# Design Notebook: A Minibinder Against a Basic Strand Surface

The target is a DUF3052 domain-containing protein from Bacteria. The site is an exposed strand surface rich in lysine and arginine, with small greasy patches between the charges and flexible loops alongside. A binder must answer the positive charge, cover the greasy patches and hold onto the strand's backbone, all at once.

Every structure and outcome here is computed, with binding judged from modelled complexes and the scores of their interfaces; nothing is measured.

Target: MSDTLRDKLGIKAGMRLYWHDMPAAIKAELEDVDEVTTIVHDPELANFFHYFVTTKHQVQLLAEKFQHLKGPHQILWVSWPHNTAKIHSDITEQDLRDALLPIGLVDTKSCSISDTYSGLKFIWRKGV

Starting binder: GPDYYDFFDEEDFEDFVETMMRRMPDEEFGERLYERVLEQADDPEDLFYLFLEEYDERYGPAQ

Backbone model:
């Protein structure tokens, strides 16, 4: 079977999904996930998170907030513009690691999310 | 229960090992660690924590 964005992200039945600043085009690729998952609007209810960031300040705010959200079996995807995208950003993959590894996360997968965005998957180093 | 799902499957473990080994300065240590953890558990989530525990012991968790 082909690799859909849903499959790339590891979205599985029963997950509670929280989107933060997700572009409309990417949401359109994921429009059918709510048949087997629940999209939540309160991040405290989620166990799968996908944040879109464009600045180092946003990355720091994400790290501060996500530390408060720590819970069992959580997946955090963070996406940022590809170097060739026409979006103002100075974020690198290492900037994400520099902010997120110290709070107890480890990155486990890197991939293209779209022509515009790269993504990095994190989980907690220790089970909650 | 409500939080049960296939959180971390075999493909996720392989992605994780690939990610860690790409950055490891000692490739031989990485290969031995991979082989050793496969002998110790079958469940991918257990494999992940076994690998990470020894990796962190060698290199530090915030490195």
């Amino acid at each position: 079977m082909s690799d859909t964005l849903r499959d790339k992200l590891g979205i599985k039945a029963g997950m509670r999904l929280y989107w933060h600043d997700m572009p409309a085009a990417i949401k359109a690729e994921l429009e059918d996930v709510d048949e087997v998952t629940t999209i939540v609007h309160d991040p405290e209810l989620a166990n799968f998170f996908h944040y879109f960031v464009t600045t180092k300040h946003q990355v720091q705010l994400l790290a501060e907030k996500f530390q408060h959200l720590k819970g069992p079996h959580q997946i955090l995807w963070v996406s940022w513009p590809h170097n060739t995208a026409k979006i103002h950003s100075d974020i690198t993959e290492q900037d994400l690691r520099d902010a997120l590894l110290p709070i107890g996360l480890v990155d486990t997968k890197s991939c293209s999310i779209s022509d515009t965005y790269s993504g990095l998957k994190f989980i907690w180093r220790k089970g909650v | 229960g409500p939080d049960y799902y296939d959180f971390f499957d075999e493909e996720d473990f392989e992605d994780f090992v690939e990610t860690m080994m790409r950055r490891m300065p000692d490739e031989e240590f990485g290969e031995r660690l991979y082989e050793r953890v496969l002998e110790q558990a079958d469940d991918p989530e257990d494999l992940f924590y076994l690998f990470l525990e020894e990796y962190d012991e060698r290199y530090g968790p915030a490195q």

In the starting model, binder loop residues D3 and D9 pair with target R16 and K12, while F7 covers H73, Q74, I75 and I123. On binder helix 1, D12 and D15 meet lysines, F16 and T19 hold the strand at T108, and R23 reaches the acids E93 and D107. Helix 3 brings F48 to V106 and I123, Y49 to K126, and D56 to R125. This is the first reference.

## The N-terminal loop, facing R16, N47 and H73

The first step combines Y5P/F48I/D56E/A62L. It is evaluated for its effect on binding to the target, and the predicted call is neutral; the reference stays. Y5 lies against M15 and N47 and hydrogen-bonds to the backbone of H73, whereas P5 meets only G14. I48 keeps a slight touch on I123 and loses V106. E56 still pairs with R125, and L62 gains contact with V106. Losses and gains may simply offset each other.

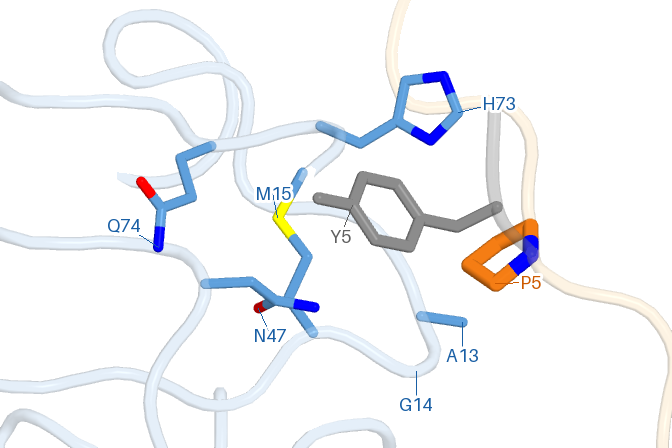
Close-up of Y5P, old side chain gray, new one orange and target residues blue, including G14, M15, N47 and H73. In every panel, a dashed line is a polar contact in that particular model; the text goes by what most predictions agree on, which may be fewer bonds.

Next comes D3Q/F7Q/D9Q/D15Q. Predicted outcome: a large loss of affinity, so the reference stays. Three of these positions are acids paired with R16, K12 and K109; the fourth is the loop aromatic F7. The model finds no reliable placement for the variant, so new contacts cannot be read. Glutamine is polar but uncharged, and losing three acids from a basic site probably hurts, though F7Q is not separated from them.

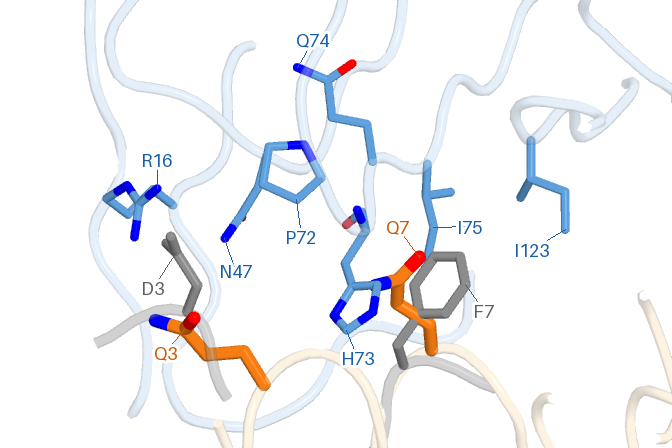
Close-up of F7Q and D3Q, the variant laid onto the earlier design's pose, with target residues including R16, H73, I75 and I123.

The following step is P2G/Y5E/R23H. In comparison to the reference, the binder carrying it shows a large predicted loss of affinity for the target, and it is not kept. P2 only grazes G14 and R16. Y5 has the loop contacts described above, and R23 on helix 1 pairs with E93 and D107 while lying along R97, a residue of its own charge. No dependable pose emerges. Histidine carries less positive charge than arginine, which may weaken the pairing with the two acids; the share of each substitution is unknown.

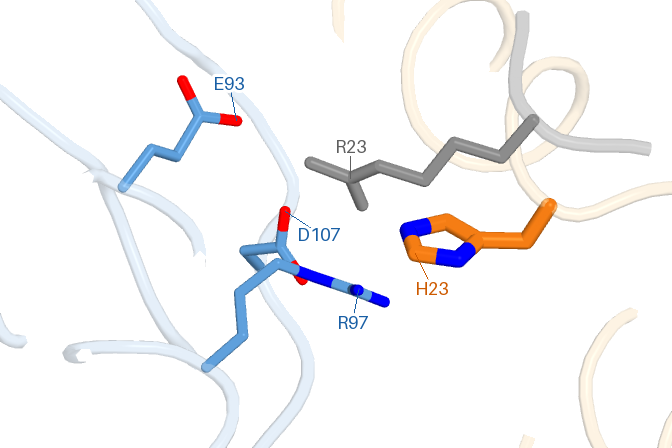
Close-up of R23H, the variant laid onto the earlier design's pose, with target residues E93, R97 and D107.

For D3P/Y5R/E45L/A62G, predicted binding to the target is steady, and the reference is unchanged. P3 gives up the salt bridge to R16, and both P3 and R5 merely brush H73. L45 loses the hydrogen bond that E45 makes to H73, and G62 grazes R97, L101 and R125. Meanwhile Y4 settles against H73 and I75, as F7 leaves them for K12. The neighboring aromatic may be compensating for what the loop loses.

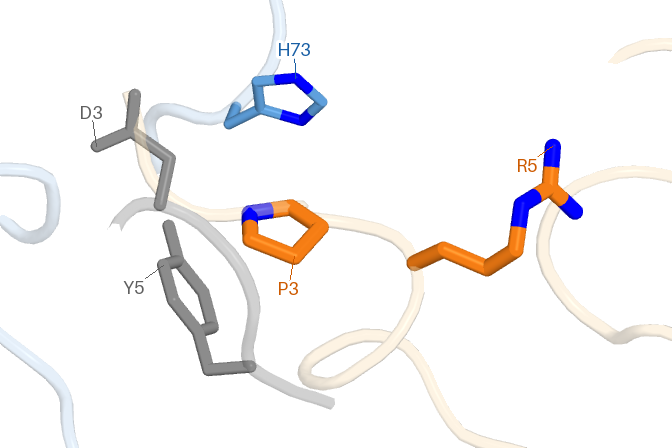
Close-up of Y5R and D3P, the old binder laid onto the new pose, with target residue H73.

## Helix 1 along the strand, from D107 to K109

Variant F8L/D15Y/R23E/Q63W: a large loss of affinity is predicted, and the reference stands. The binder shifts on the target. Y15 replaces the salt bridge to K109 with hydrogen bonds to R97 and D107 and broad contact from D107 to S110. L8 still covers I123 and adds T108, but E23 and W63 reach nothing steadily. The salt bridges from D3 to R16 and D9 to K12 also vanish. The added contact at Y15 apparently does not repay the lost charge pairs.

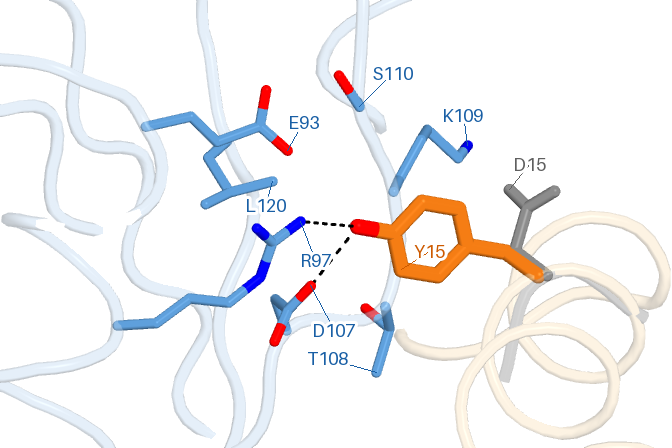
Close-up of D15Y, the old binder laid onto the new pose, with target residues including R97, D107, T108, K109 and S110.

Y5S/T19Q/Y49D is evaluated next, and the predicted call is strongly unfavorable; the reference carries on. T19 rests on T108 and its side chain hydrogen-bonds to that residue's backbone, while Y49 on helix 3 covers K126. The variant has no trustworthy modelled pose. Serine is much smaller than tyrosine and probably leaves some loop surface uncovered, but the three effects cannot be told apart.

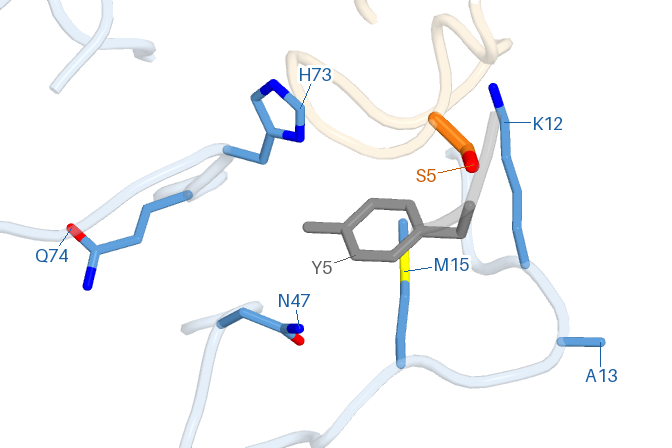
Close-up of Y5S, the variant laid onto the earlier design's pose, with target residues including M15, N47, H73 and Q74.

## The aromatic at position 7 and the C-terminal tail

The step F7Y/A41E/A62L has as its predicted outcome a gain of affinity, and it becomes the new reference. Y7 keeps H73, Q74 and I75, gives up I123, and adds a side-chain hydrogen bond to the backbone of Q74. L62, in the tail, covers V106 where A62 had no steady contact. E41 touches nothing. Salt bridges from D3 to R16 and R23 to E93 are lost, as is E45's hydrogen bond to H73. A tyrosine that stays aromatic while adding a polar group, together with a greasier tail, plausibly outweighs these losses.

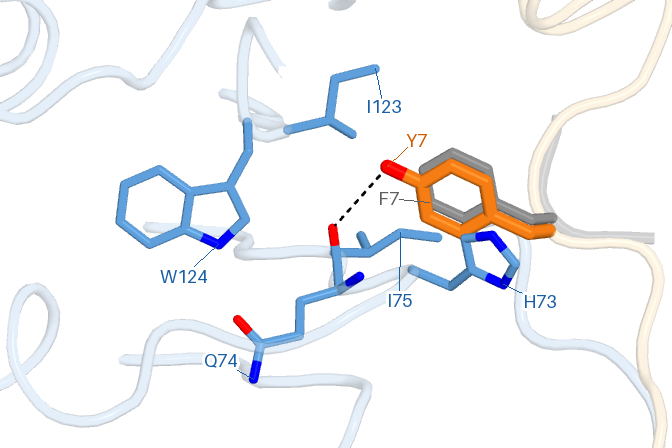
Close-up of F7Y, with target residues including H73, Q74, I75 and I123.

## Helix 3 at R125

D56E is tried alone. In comparison to the reference, the binder carrying it shows a predicted gain in affinity for the target, and it becomes the new reference. Both acids form a salt bridge with R125. Around them, F48 and Y49 lose contact with R125, and Y49 loses a side-chain hydrogen bond to the backbone of G127. The contacts therefore do not explain the gain; glutamate's longer side chain may simply suit this spot better.

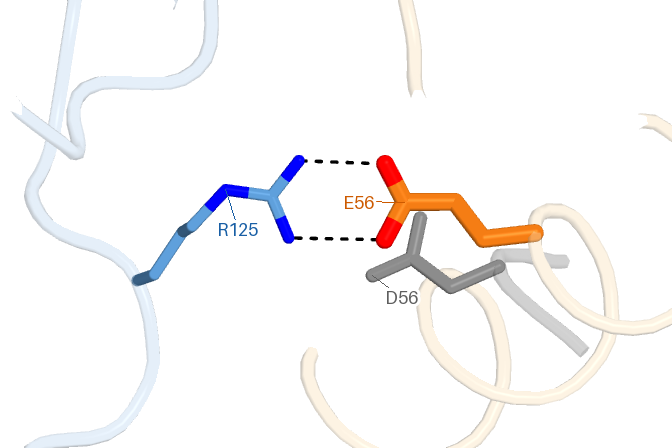
Close-up of D56E, with target residue R125.

For E56Q, also alone, predicted binding to the target is lower, and E56 is retained. Glutamine is close to glutamate in size but has no charge. The salt bridge disappears, leaving only a faint touch on R125. Here the negative charge itself is the likely reason.

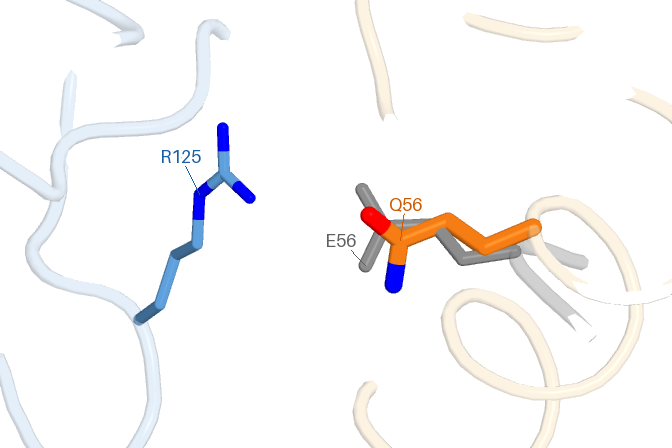
Close-up of E56Q, with target residue R125.

## The tail beside R97, L101 and V106

Variant D3N/E45D/L62Y/Q63M: a large predicted loss of affinity, with the reference unchanged. Y62 keeps V106 and adds both contact and a hydrogen bond to D107. R23 regains E93 and R97. Against this, N3 loses the salt bridge that D3 makes to R16 in the current reference, D45 trades a light touch on H73 for one on K126, and M63 still only skims R97 and L101. The loss of charge at position 3 may contribute, but the contacts do not account for so large a drop.

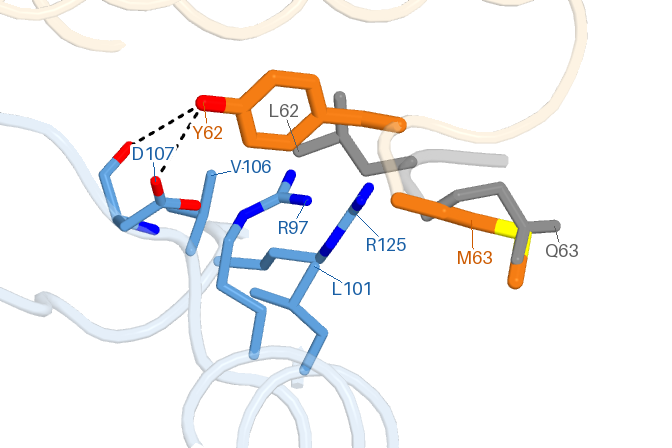
Close-up of L62Y and Q63M, with target residues including R97, L101, V106 and D107.

The next step, D12T/F16L/R23A/E56Q, is evaluated for its effect on binding, and the predicted call is strongly unfavorable; it is dropped. D12 pairs with K12 and K121, F16 lies on T108 and shares a backbone hydrogen bond with it, and R23 pairs with D107. The variant cannot be placed with confidence. E56Q alone already lowers predicted binding, and removing two more charged side chains probably deepens the loss; F16L cannot be judged separately.

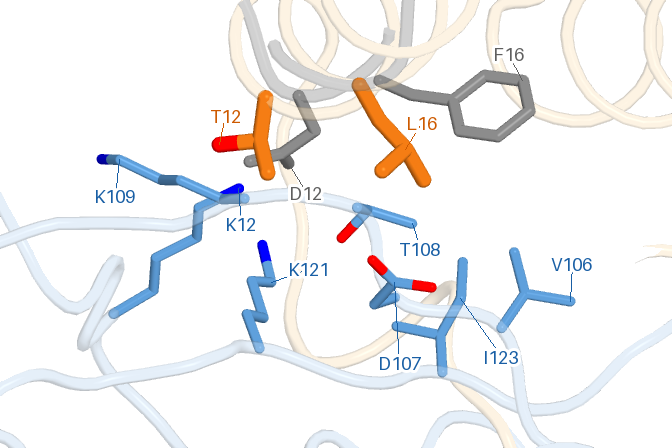
Close-up of F16L and D12T, the variant laid onto the earlier design's pose, with target residues including K12, T108, K121 and I123.

## The loop between R16 and H73

For Y4E/D6N/D12S/L47Q, the predicted outcome is a gain of affinity, and this is the new reference. Y4 had no steady contact; E4 forms a salt bridge with R16 and lies against P72. N6 exchanges a backbone hydrogen bond to K12 for contact and a hydrogen bond with H73. S12 gives up two salt bridges and only grazes K121, while Q47 touches nothing. Y7 moves from H73 to K12 and M15. A new acid beside R16 likely helps offset the one lost at position 12.

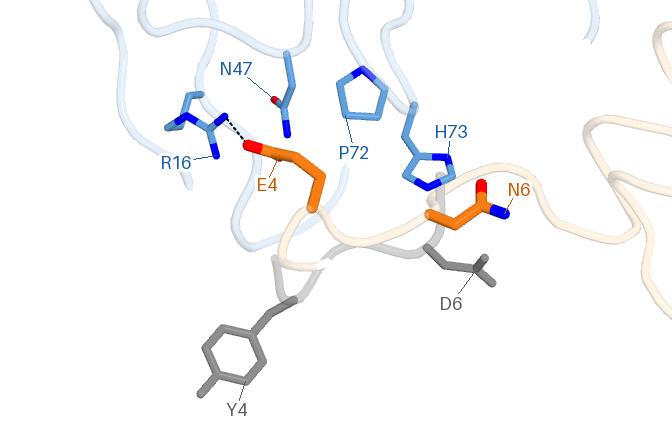
Close-up of Y4E and D6N, the old binder laid onto the new pose, with target residues R16, N47, P72 and H73.

In comparison to the reference, the binder carrying Y7D/D15N/E45D/E56D shows a large predicted loss of affinity for the target, and the reference holds. Y7 now covers K12 and M15, and its side chain hydrogen-bonds to the backbone of A13. D15 pairs with K109, E45 lightly touches H73, and E56 pairs with R125. No firm pose is available for the variant. Aspartate at position 7 is too small to cover what tyrosine covers, a probable but unisolated cost.

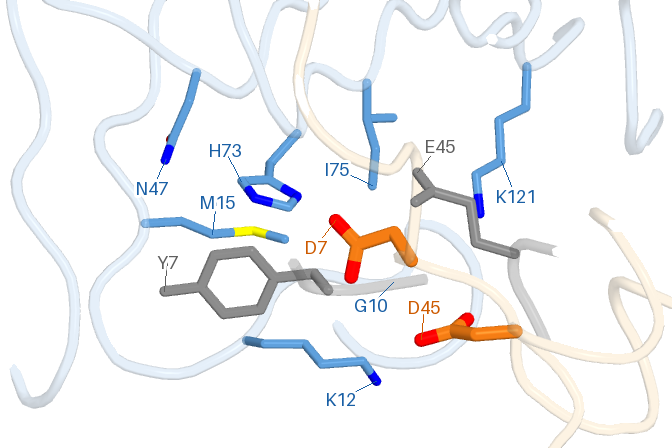
Close-up of Y7D and E45D, with target residues including K12, M15, N47 and H73.

## F16 and Y49, on two helices

For F16P alone, predicted binding to the target is much lower, and F16 stays. This residue joins T108 through both its ring and a backbone hydrogen bond. The model loses a credible pose. Proline generally disrupts helices, so it probably disturbs this backbone pairing as well as removing the ring.

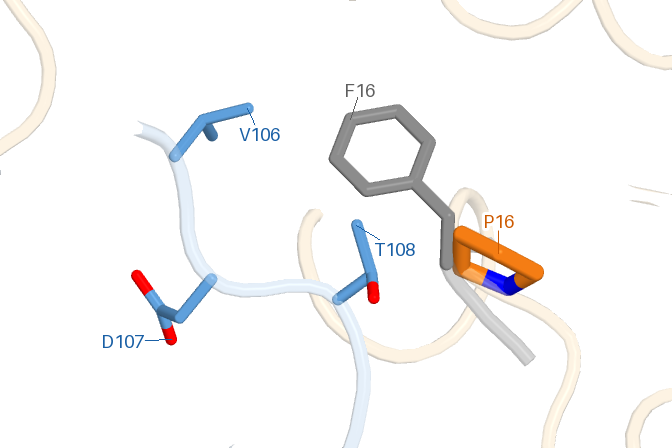
Close-up of F16P, with target residues V106, D107 and T108.

Variant E4K/F16Y/R23P/F48M: a large loss of affinity is predicted, and nothing is carried forward. The originals supply the salt bridge to R16, the hold on T108, the pairing with D107 and the cover over V106 and I123. Again the modelled placement is unreliable. K4 would put positive charge near R16, a likely source of repulsion, but the other three substitutions may matter as much.

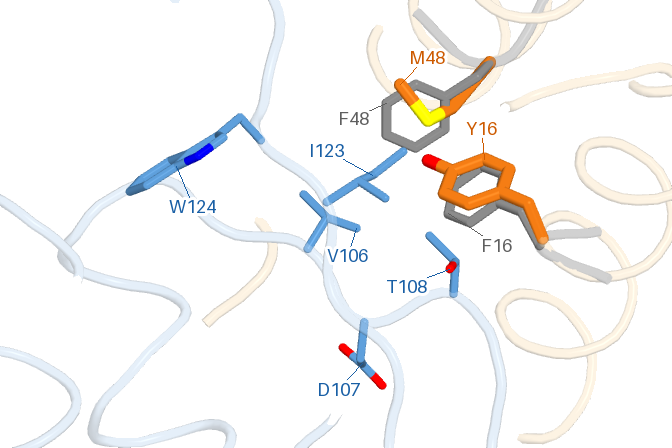
Close-up of F48M and F16Y, the variant laid onto the earlier design's pose, with target residues including V106, T108 and I123.

Y49F, a single substitution, is evaluated for its effect on binding, and the predicted call is strongly unfavorable; Y49 remains. F49 still covers K126 and even adds R125. In the loop, however, N6 loses its hydrogen bond to H73, and Y7 leaves K12 and M15 for I75 and I123. Only a hydroxyl is removed, and Y49 shows no hydrogen bond in the reference, so the contacts leave the size of the loss unexplained.

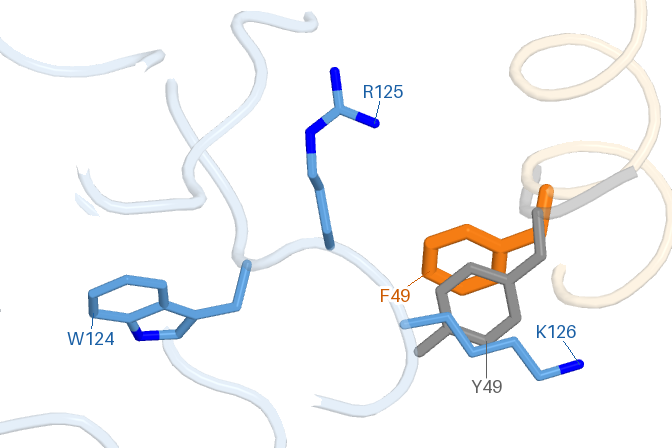
Close-up of Y49F, with target residues W124, R125 and K126.

The best design overall is therefore the reference set by Y4E/D6N/D12S/L47Q, which also carries F7Y/A41E/A62L and D56E. Its predicted binding is far better than the starting design's.

Final binder: GPDEYNYFDEESFEDFVETMMRRMPDEEFGERLYERVLEQEDDPEDQFYLFLEEYEERYGPLQ

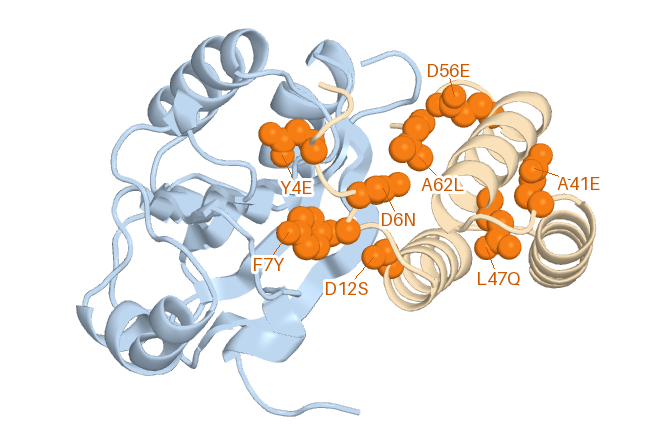
The whole final complex, target pale blue and binder pale orange, with the side chains that differ from the start as orange spheres.

## What this target wants from a binder

The predictions favor acids placed opposite the basic residues. The clearest case is position 56, where glutamate is preferred to both aspartate and glutamine in single substitutions. E4 facing R16 and D15 facing K109 fit the same pattern, though their replacements were tested only in groups. Not every acid is essential: D3P and D12S each appear in combinations that hold or improve predicted binding.

Position 16 should keep phenylalanine on T108; proline there is strongly disfavored on its own, while leucine and tyrosine fail only in company. Position 49 should keep tyrosine, even though its contacts do not show why. An aromatic at position 7 is favored, with tyrosine part of a successful combination. Leucine at 62 offers a greasy contact for V106, and N6 a polar partner for H73, again with shared credit.

R23 answers D107, and all four of its replacements sit in strongly unfavorable groups, so keeping it is prudent rather than proven. Position 5 is more permissive: proline and arginine occur in neutral combinations, glutamate and serine in poor ones.

The predictions advise against neutralizing E56, putting proline at position 16, or trimming Y49 to phenylalanine. Adding positive charge beside R16 also looks unwise. Extra contacts alone are a poor guide, since D15Y and L62Y gain them in variants that are predicted to bind much less well.